The nanobody in this study covers a patch of strands and loops on a CHAP domain-containing protein from Clostridium botulinum. The strands offer mostly hydrophobic side chains, and a neighbouring loop carries a phenylalanine beside a glutamate.

Target sequence: MNKRRGLIQYRNGENEKPKVDDLLVFTDTEFGHVVIVTEVGDDYIEVIQQNMGSSSRDKFTLKYKNKKYFIGGKRSPAGWLRKANYN

Starting nanobody (VHH): QVQLQESGGGLVQAGGSLRLSCTASGRTFSILAMGWFRQAPGKEREFVATVIWNFGNTDYADSVKGRFTISRDNAKNTVYLQMNSLKPEDTAVYYCAARDVYNLTGNREEFYWGQGTQVTVSS

Structure prediction before any mutation:
Amino acid sequence: MNKRRGLIQYRNGENEKPKVDDLLVFTDTEFGHVVIVTEVGDDYIEVIQQNMGSSSRDKFTLKYKNKKYFIGGKRSPAGWLRKANYN
Amino acid sequence: QVQLQESGGGLVQAGGSLRLSCTASGRTFSILAMGWFRQAPGKEREFVATVIWNFGNTDYADSVKGRFTISRDNAKNTVYLQMNSLKPEDTAVYYCAARDVYNLTGNREEFYWGQGTQVTVSS
Repeated sequence: MNKRRGLIQYRNGENEKPKVDDLLVFTDTEFGHVVIVTEVGDDYIEVIQQNMGSSSRDKFTLKYKNKKYFIGGKRSPAGWLRKANYN
Repeated sequence: QVQLQESGGGLVQAGGSLRLSCTASGRTFSILAMGWFRQAPGKEREFVATVIWNFGNTDYADSVKGRFTISRDNAKNTVYLQMNSLKPEDTAVYYCAARDVYNLTGNREEFYWGQGTQVTVSS
């Protein structure tokens, strides 16, 4: 029985690779900041983010070291959230 | 669609303590963060405290740091605001707020809001 349960949390620096449609979560603001992963490359992540009245793209580094995945660059997310029923 | 229900407001003397609760119901699986705002008569609504639901990070307004503590009970979809060392200037209506993860702009008009609970601190 396949049943939607919500969002699965993955922490930055763990063994799950980010995927397209994951929500990157930054915790350095009051109620958080969220961007959507639009592309996963070998050493980068592209995202789209919404600002009042506009959208913008951004790019982060992706590193794979010791079987762990790290998203970084000028900012590092706390982790990402994924719908329980695939992306 | 999320409904928020606050409780725990009341009258307390300066220096006292009070604990607010806010329970979320409905489609709660996508809540990113929950927290509290307050509005005193004649003033704009201001941020008080928040917790990022899935990661546990907290943030506080400078005026309440060290006196207020936000916490959560994930199983009950509930946040608590423990308010200690209360001052008359903490008198306000306290509103629970929740941000959906798909509210990508962070626009507060798209937050879910409770109806508010009155906190009155007498001198």

At the start, target F31 sits among binder residues from the framework and all three CDRs, while target E30 forms a salt bridge with binder R108. CDR2 reaches the strands around target Q9 and L81, and CDR3 lies over target L23, V34 and I36. Nothing here is measured: the structures are predictions, and every change in binding is a computational model's judgement of them. All substitutions are in the binder.

Q: Binder F29 touches target G6, N57 hydrogen-bonds to target T27, and L104 rests on target V34, I36 and Q50. What does F29E/N57H/L104F do?

A: The modelled interface improves, and this variant becomes the running best. E29 lies against target R5, H57 bonds to the backbone of target T27, and F104 adds target L23 to the leucine's contacts. The larger ring may cover this hydrophobic patch more fully, though its share of the gain is not isolated.

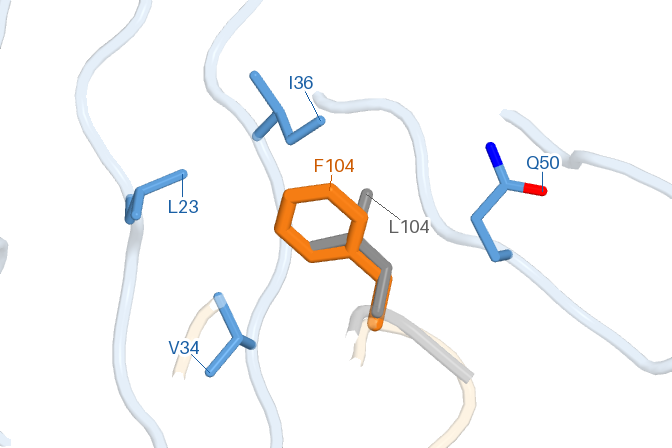
L104F beside target L23, V34, I36 and Q50, with the old side chain gray, the new one orange and target residues blue. Here and below, any dashes link polar atoms that lie close in one sampled model; the text follows the consensus of the predictions, so the two can differ.

Q: Binder A33, I52 and R99 all meet target F31; I52 also touches target T27, and R99 bonds to the backbone of target G32. How does A33G/I52T/R99L fare?

A: The modelled interface deteriorates sharply. No reliable pose emerges, so the new contacts are unknown. Shrinking these side chains plausibly loosens the enclosure around target F31.

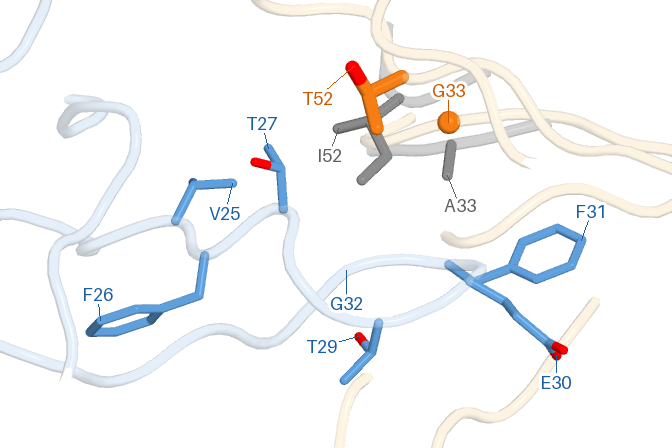
I52T and A33G laid onto the earlier pose, near target T27, E30, F31 and G32.

Q: Binder T50 bonds to the backbone of target E30, N54 bonds to target Q9 and touches L81, and G106 has no steady partner. What follows from T50E/N54L/G106P?

A: An improved modelled interface makes this the running best. In a shifted pose, E50 bonds to the backbone of target F31, L54 settles on target V25, A78 and G79, and P106 meets target H33. Binder W53 gains target L7, while binder L32 loses contacts. Leucine probably suits that nonpolar patch, and proline may stiffen CDR3, but their effects cannot be separated.

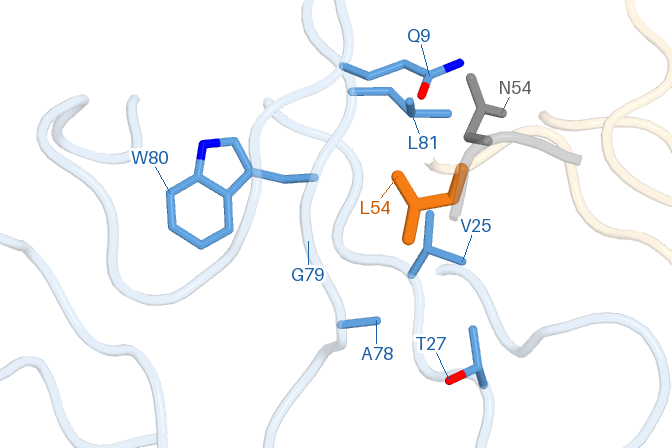
N54L among target Q9, V25, A78, G79 and L81.

Q: Binder E29 bonds through its backbone to target R5, W53 lies across target R4, L7, Q9 and L81, and Y102 touches target L23. What about E29Q/W53F/Y102K?

A: The modelled interface deteriorates greatly. The nanobody adopts a different pose, with Q29 and K102 at the target's F31 loop and F53 lacking a steady partner. The broad tryptophan ring may help hold the earlier orientation.

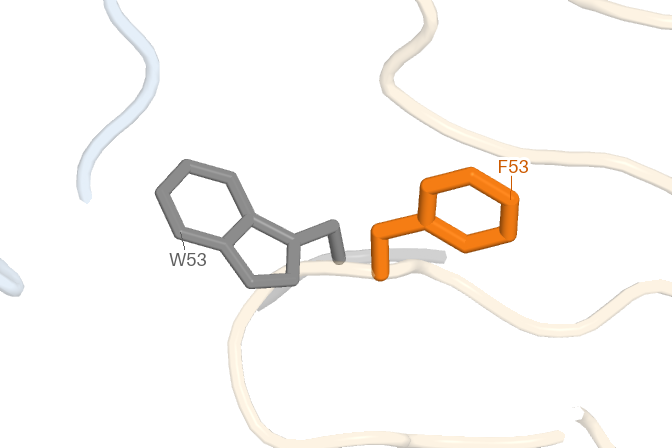
W53F, with the old binder laid onto the new pose and no target residue close enough to draw.

Q: Binder R99 presses against target F31 and G32 and bonds to their backbone, while N103 only grazes target V34. What does R99K/N103D change?

A: It improves the modelled interface, and both substitutions join the running best. K99 still touches target F31 and G32, without the hydrogen bonds, and D103 remains at the edge of target V34. These contacts do not explain the gain.

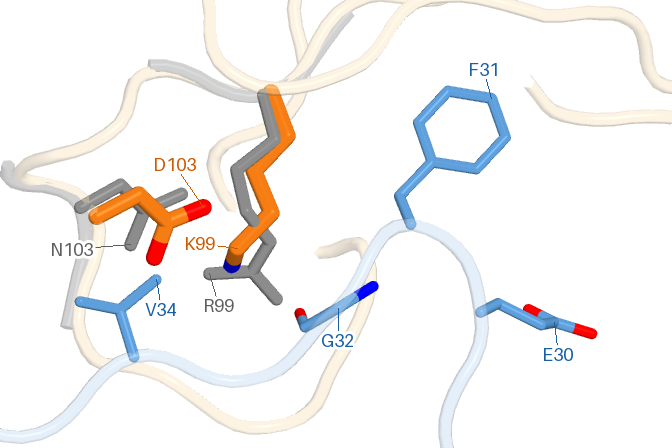
R99K and N103D with target E30, F31, G32 and V34.

Q: Binder G35 scarcely reaches target F31, and R108 pairs with target E30. How does G35V/R108Y compare?

A: There is a large deterioration in the modelled interface. V35 touches target F31, but the pose shifts, Y108 finds no steady partner, and binder F37 and F47 leave target E30. The lost salt bridge, crowding by valine, or both could be responsible.

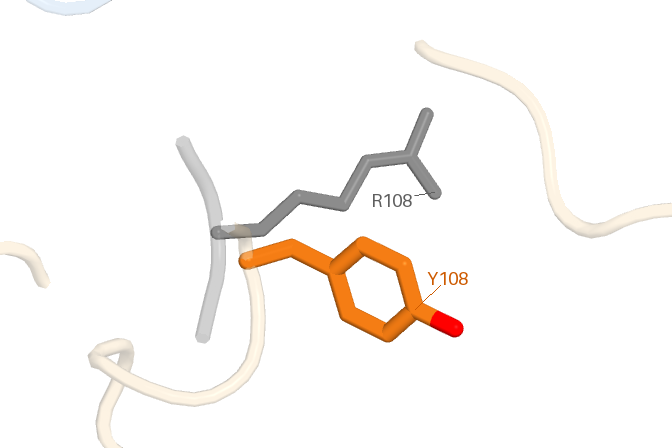
R108Y, with the old binder laid onto the new pose and no target residue near enough to show.

Q: Binder A97 touches target F31, V101 touches target L7, and F104 covers target L23, V34 and I36. What happens with A97R/V101A/F104Y?

A: The modelled interface deteriorates badly, and the nanobody cannot be placed with confidence. Arginine may be too bulky beside target F31, while the other substitutions offer a smaller or more polar surface to hydrophobic strands.

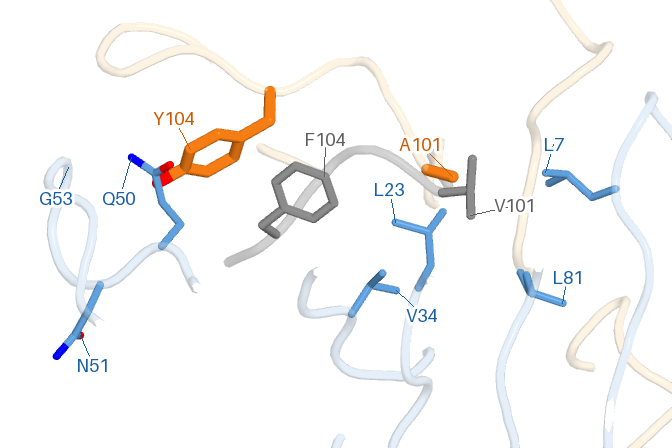
F104Y and V101A laid onto the earlier pose, near target L7, L23, V34 and Q50.

Q: Binder L54 rests on target V25, A78 and G79, F55 lines target N2, Q9, Y10 and R11, and D103 skims target V34. What does L54Q/F55H/D103S bring?

A: It brings a steep deterioration of the modelled interface, with no dependable pose. A more polar CDR2 tip would probably gain less from being buried against the strands.

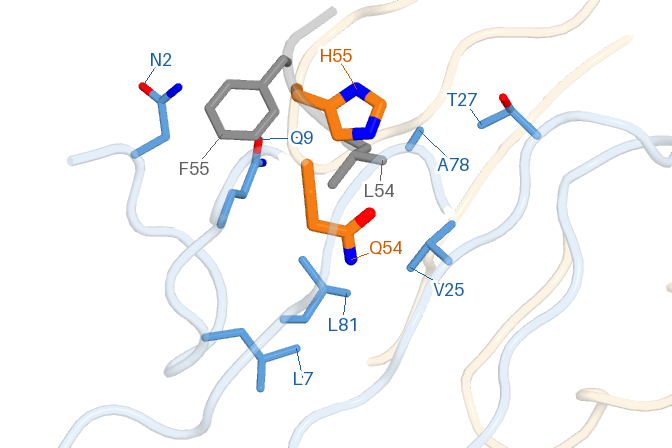
F55H and L54Q laid onto the earlier pose, near target N2, Q9, V25 and A78.

Q: With binder L54 on the target's V25 patch and F55 along target Q9 to R11, what is the effect of L54N/F55L?

A: The modelled interface deteriorates severely, leaving the pose uncertain. Asparagine was compatible with the starting pose, so the shifted arrangement may depend more on L54, or the missing ring at binder position 55 may be the main cost.

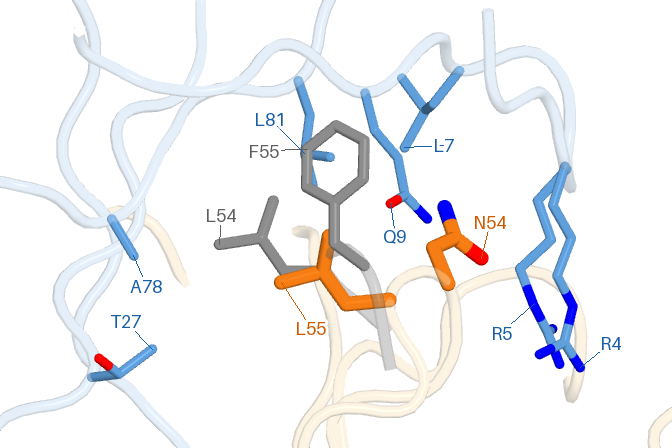
L54N and F55L laid onto the earlier pose, near target L7, Q9, A78 and L81.

Q: Binder E50 bonds to the backbone of target F31, and F55 bonds through its own backbone to target Q9. How does E50T/F55I do?

A: The modelled interface deteriorates markedly. T50 regains its bond to the backbone of target E30, but I55 touches only target R11 and A78, and binder W53 loses target L7 and Q9. This suggests that F55 helps seat its neighbour.

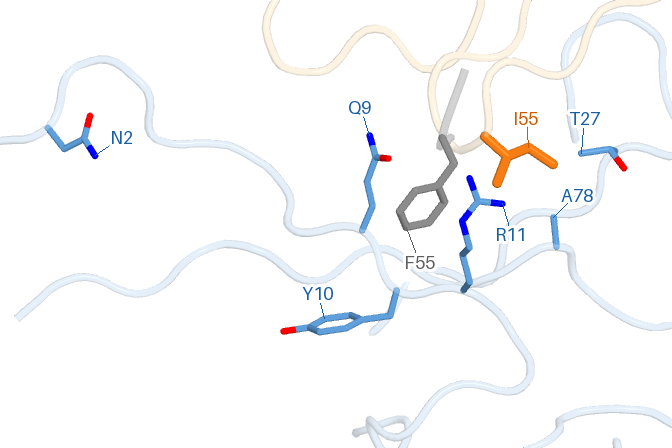
F55I beside target N2, Q9, Y10, R11 and A78.

Q: Binder F111 lies against target F31, which binder M34 and A98 hardly reach. What comes of M34F/A98I/F111V?

A: A large deterioration of the modelled interface follows. V111 still touches target F31, while F34 and I98 offer little or no contact. Binder F47 and E50 lose their packing against that ring, although binder E109 gains target V34. Redistributing bulk may distort the pocket for target F31.

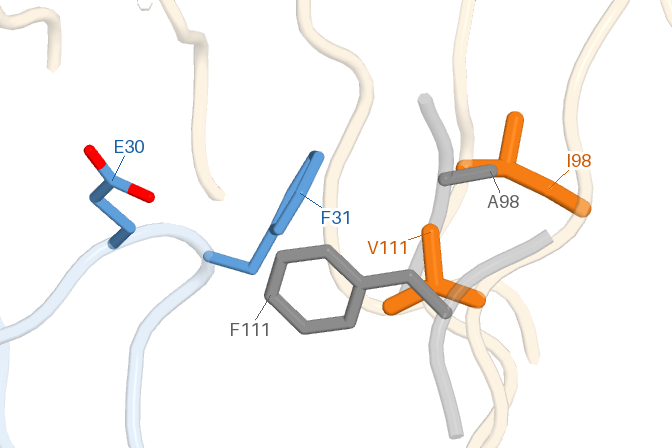
F111V and A98I with target E30 and F31.

Q: Binder T28 brushes target R5, L32 sits loosely near target V25, F31, V34 and L81, and F104 covers target L23, V34 and I36. What does T28E/L32F/F104S do?

A: The modelled interface deteriorates heavily. E28 has no steady partner, and F32 meets target G32, H33 and V34. S104 bonds to the backbone of target Q50 but gives up target L23 and I36, and binder W53 loses target R4, L7 and Q9. The new contacts apparently cannot replace that aromatic packing.

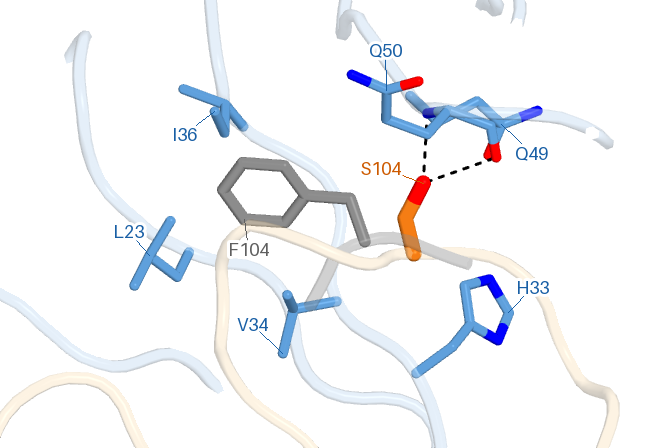
F104S among target L23, V34, I36, Q49 and Q50.

Q: Binder F55 contacts target N2, Q9, Y10 and R11, and Y102 leans on target L23. How does F55W/Y102N turn out?

A: Here the modelled interface deteriorates greatly. W55 bonds to target Q9 and trades target N2 and Y10 for A78 and G79, N102 makes no steady contact, and binder W53 loses much of its footing. A larger ring may unseat CDR2, though losing the tyrosine could also matter.

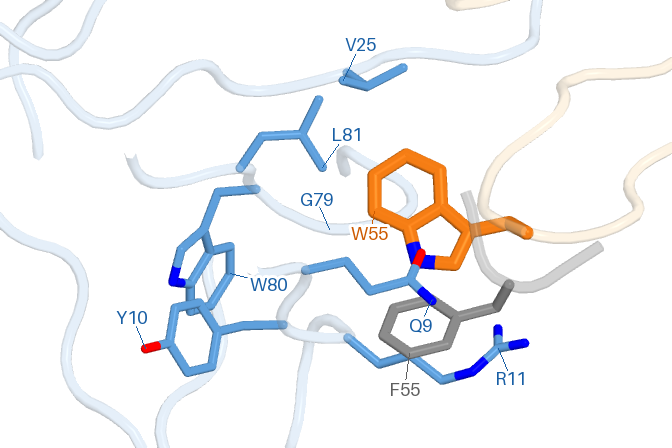
F55W beside target Q9, Y10, R11 and G79.

Q: Binder F55 lies along target Q9 to R11, F104 on target L23, V34 and I36, and P106 on target H33. What about F55I/F104T/P106L?

A: The modelled interface deteriorates steeply. L106 adds target T29 and T104 bonds to the backbone of target Q50, but T104 misses target L23, I55 makes only glancing contact, and binder W53 again loses partners. Removing both aromatic rings is the likely cost.

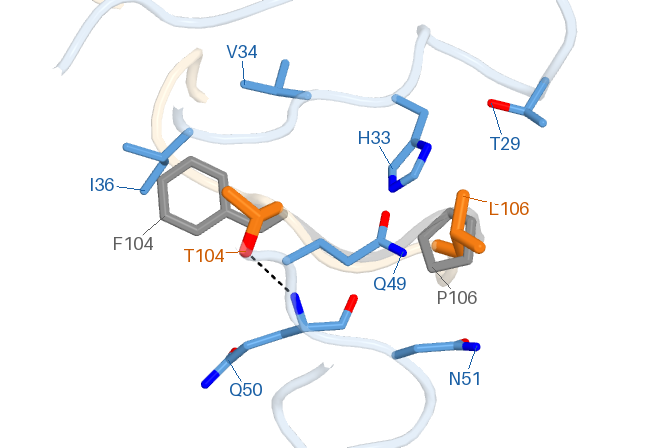
F104T and P106L with target T29, H33, V34, I36 and Q50.

Q: Binder L54 covers target V25, A78 and G79, F55 flanks target Q9 to R11, and R108 pairs with target E30. What results from L54P/F55I/R108S?

A: The result is a sharply deteriorated modelled interface. P54 moves to target Q9 and L81, and I55 makes backbone bonds to target Q9 and R11, but the salt bridge disappears and binder W53 leaves target R4 and Q9. Proline may reshape CDR2, compounding the lost charge pair.

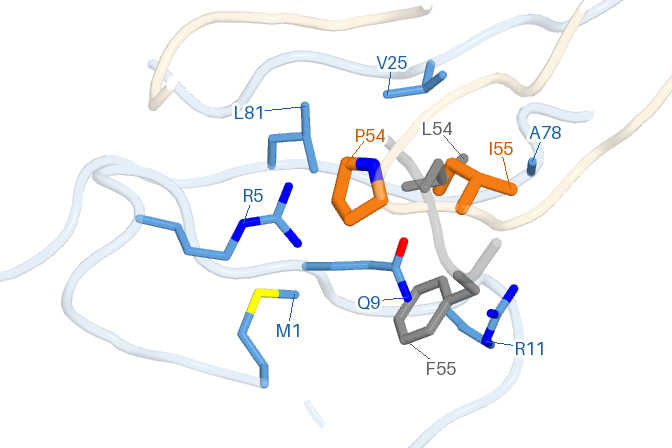
F55I and L54P among target Q9, R11, V25, A78 and L81.

Q: Binder G35 is just within reach of target F31, L54 occupies the target's V25 patch, and Y102 touches target L23. How does G35F/L54V/Y102L fare?

A: The modelled interface deteriorates severely, and no trustworthy pose remains. Phenylalanine may take up room needed by target F31, and valine may be too short to replace binder L54.

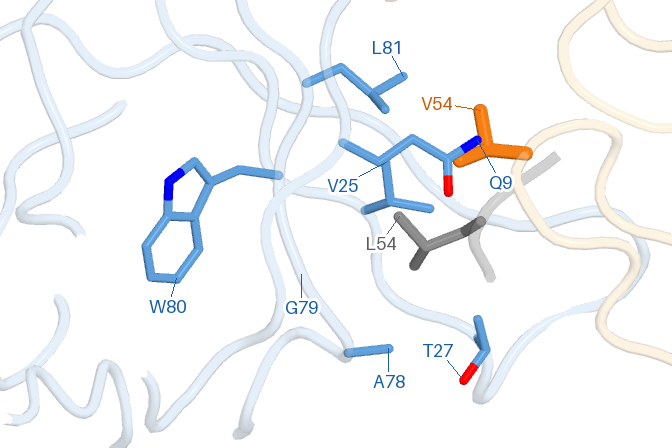
L54V laid onto the earlier pose, near target V25, A78, G79 and L81.

Q: Binder L32 and G35 lightly brush target F31, while K99 rests against target F31 and G32. What does L32I/G35D/K99Q do?

A: It makes the modelled interface deteriorate greatly, with no reliable pose to inspect. Aspartate would plausibly put an unpaired charge beside the target's F31 ring, just as the lysine's positive charge is removed.

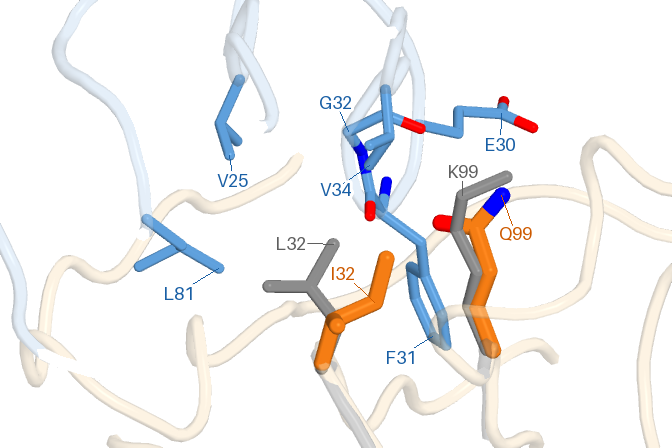
K99Q and L32I laid onto the earlier pose, near target V25, E30, F31, G32 and V34.

Q: Binder A33 touches target F31, and L54 touches target V25, A78 and G79. What happens with A33V/L54Y?

A: The modelled interface deteriorates, though less than in the preceding variant. V33 keeps target F31, but binder I52 loses it. Y54 moves to target L7 and L81, while binder W53 loses target R4 and L7. Each larger side chain seems to displace a neighbour.

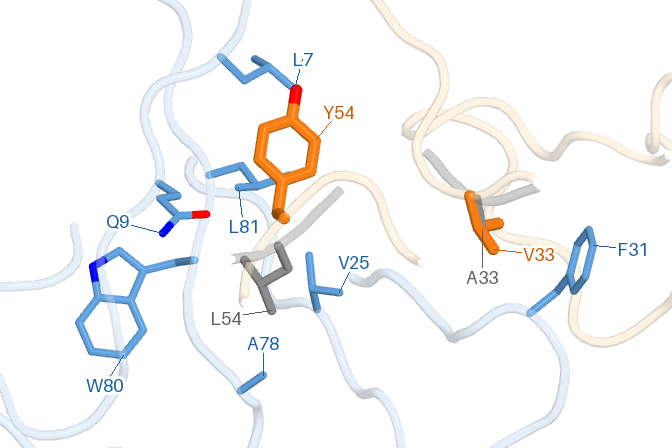
L54Y and A33V with target L7, V25, F31, A78 and L81.

Q: Binder L32 grazes target V25, F31, V34 and L81, H57 touches target T27, and Y102 touches target L23. How does L32Y/H57R/Y102D compare?

A: The modelled interface deteriorates by a wide margin. Y32 bonds to the backbone of target F31 and G32, R57 keeps target T27, and D102 forms a salt bridge with target K83. However, binder W53 loses target R4, L7 and Q9, which may outweigh the new polar contacts.

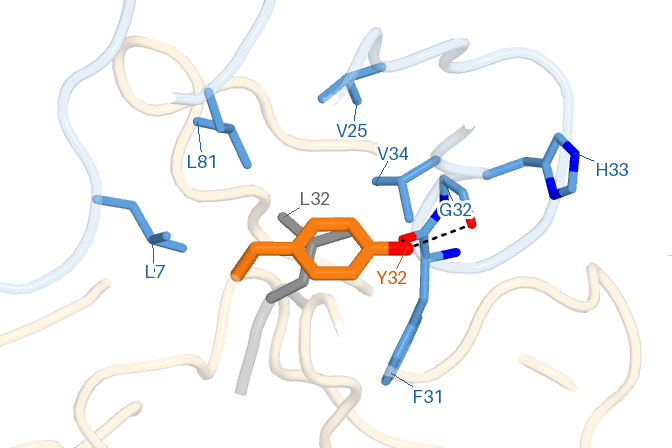
L32Y among target F31, G32, V34 and L81.

The best design overall carries F29E/T50E/N54L/N57H/R99K/N103D/L104F/G106P. Its modelled interface is confidently predicted and greatly improved over the start.

Final sequence: QVQLQESGGGLVQAGGSLRLSCTASGRTESILAMGWFRQAPGKEREFVAEVIWLFGHTDYADSVKGRFTISRDNAKNTVYLQMNSLKPEDTAVYYCAAKDVYDFTPNREEFYWGQGTQVTVSS

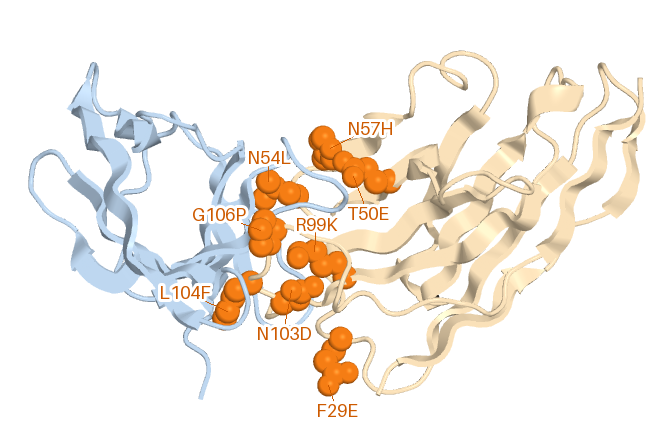
The whole final complex, with the target pale blue, the binder pale orange and side chains that differ from the start as orange spheres.

The predictions favor a binder that encloses target F31 and spreads hydrophobic side chains over the adjacent strands. The enclosure combines aromatic binder F37, F47 and F111 with I52, K99 and small residues at 33, 35 and 97. At its rim, binder E50 bonds to the target backbone and R108 supplies a positive charge for target E30.

On the strands, the favored CDR2 has a broad tryptophan at 53 over target L7, Q9 and L81, a leucine at 54 against target V25, A78 and G79, and a phenylalanine at 55 along target Q9 to R11. In CDR3, aromatic Y102 and F104 together cover target L23, V34 and I36, with P106 against target H33. Because substitutions always come in groups, these individual preferences are inferences.

The predictions disfavor adding bulk or a buried charge deep in the pocket for target F31, removing the salt bridge to target E30, replacing binder L54 or F55, and making binder position 104 polar. They also warn against gaining hydrogen bonds or salt bridges at the price of binder W53's contacts, an exchange that repeatedly accompanies much weaker predicted binding.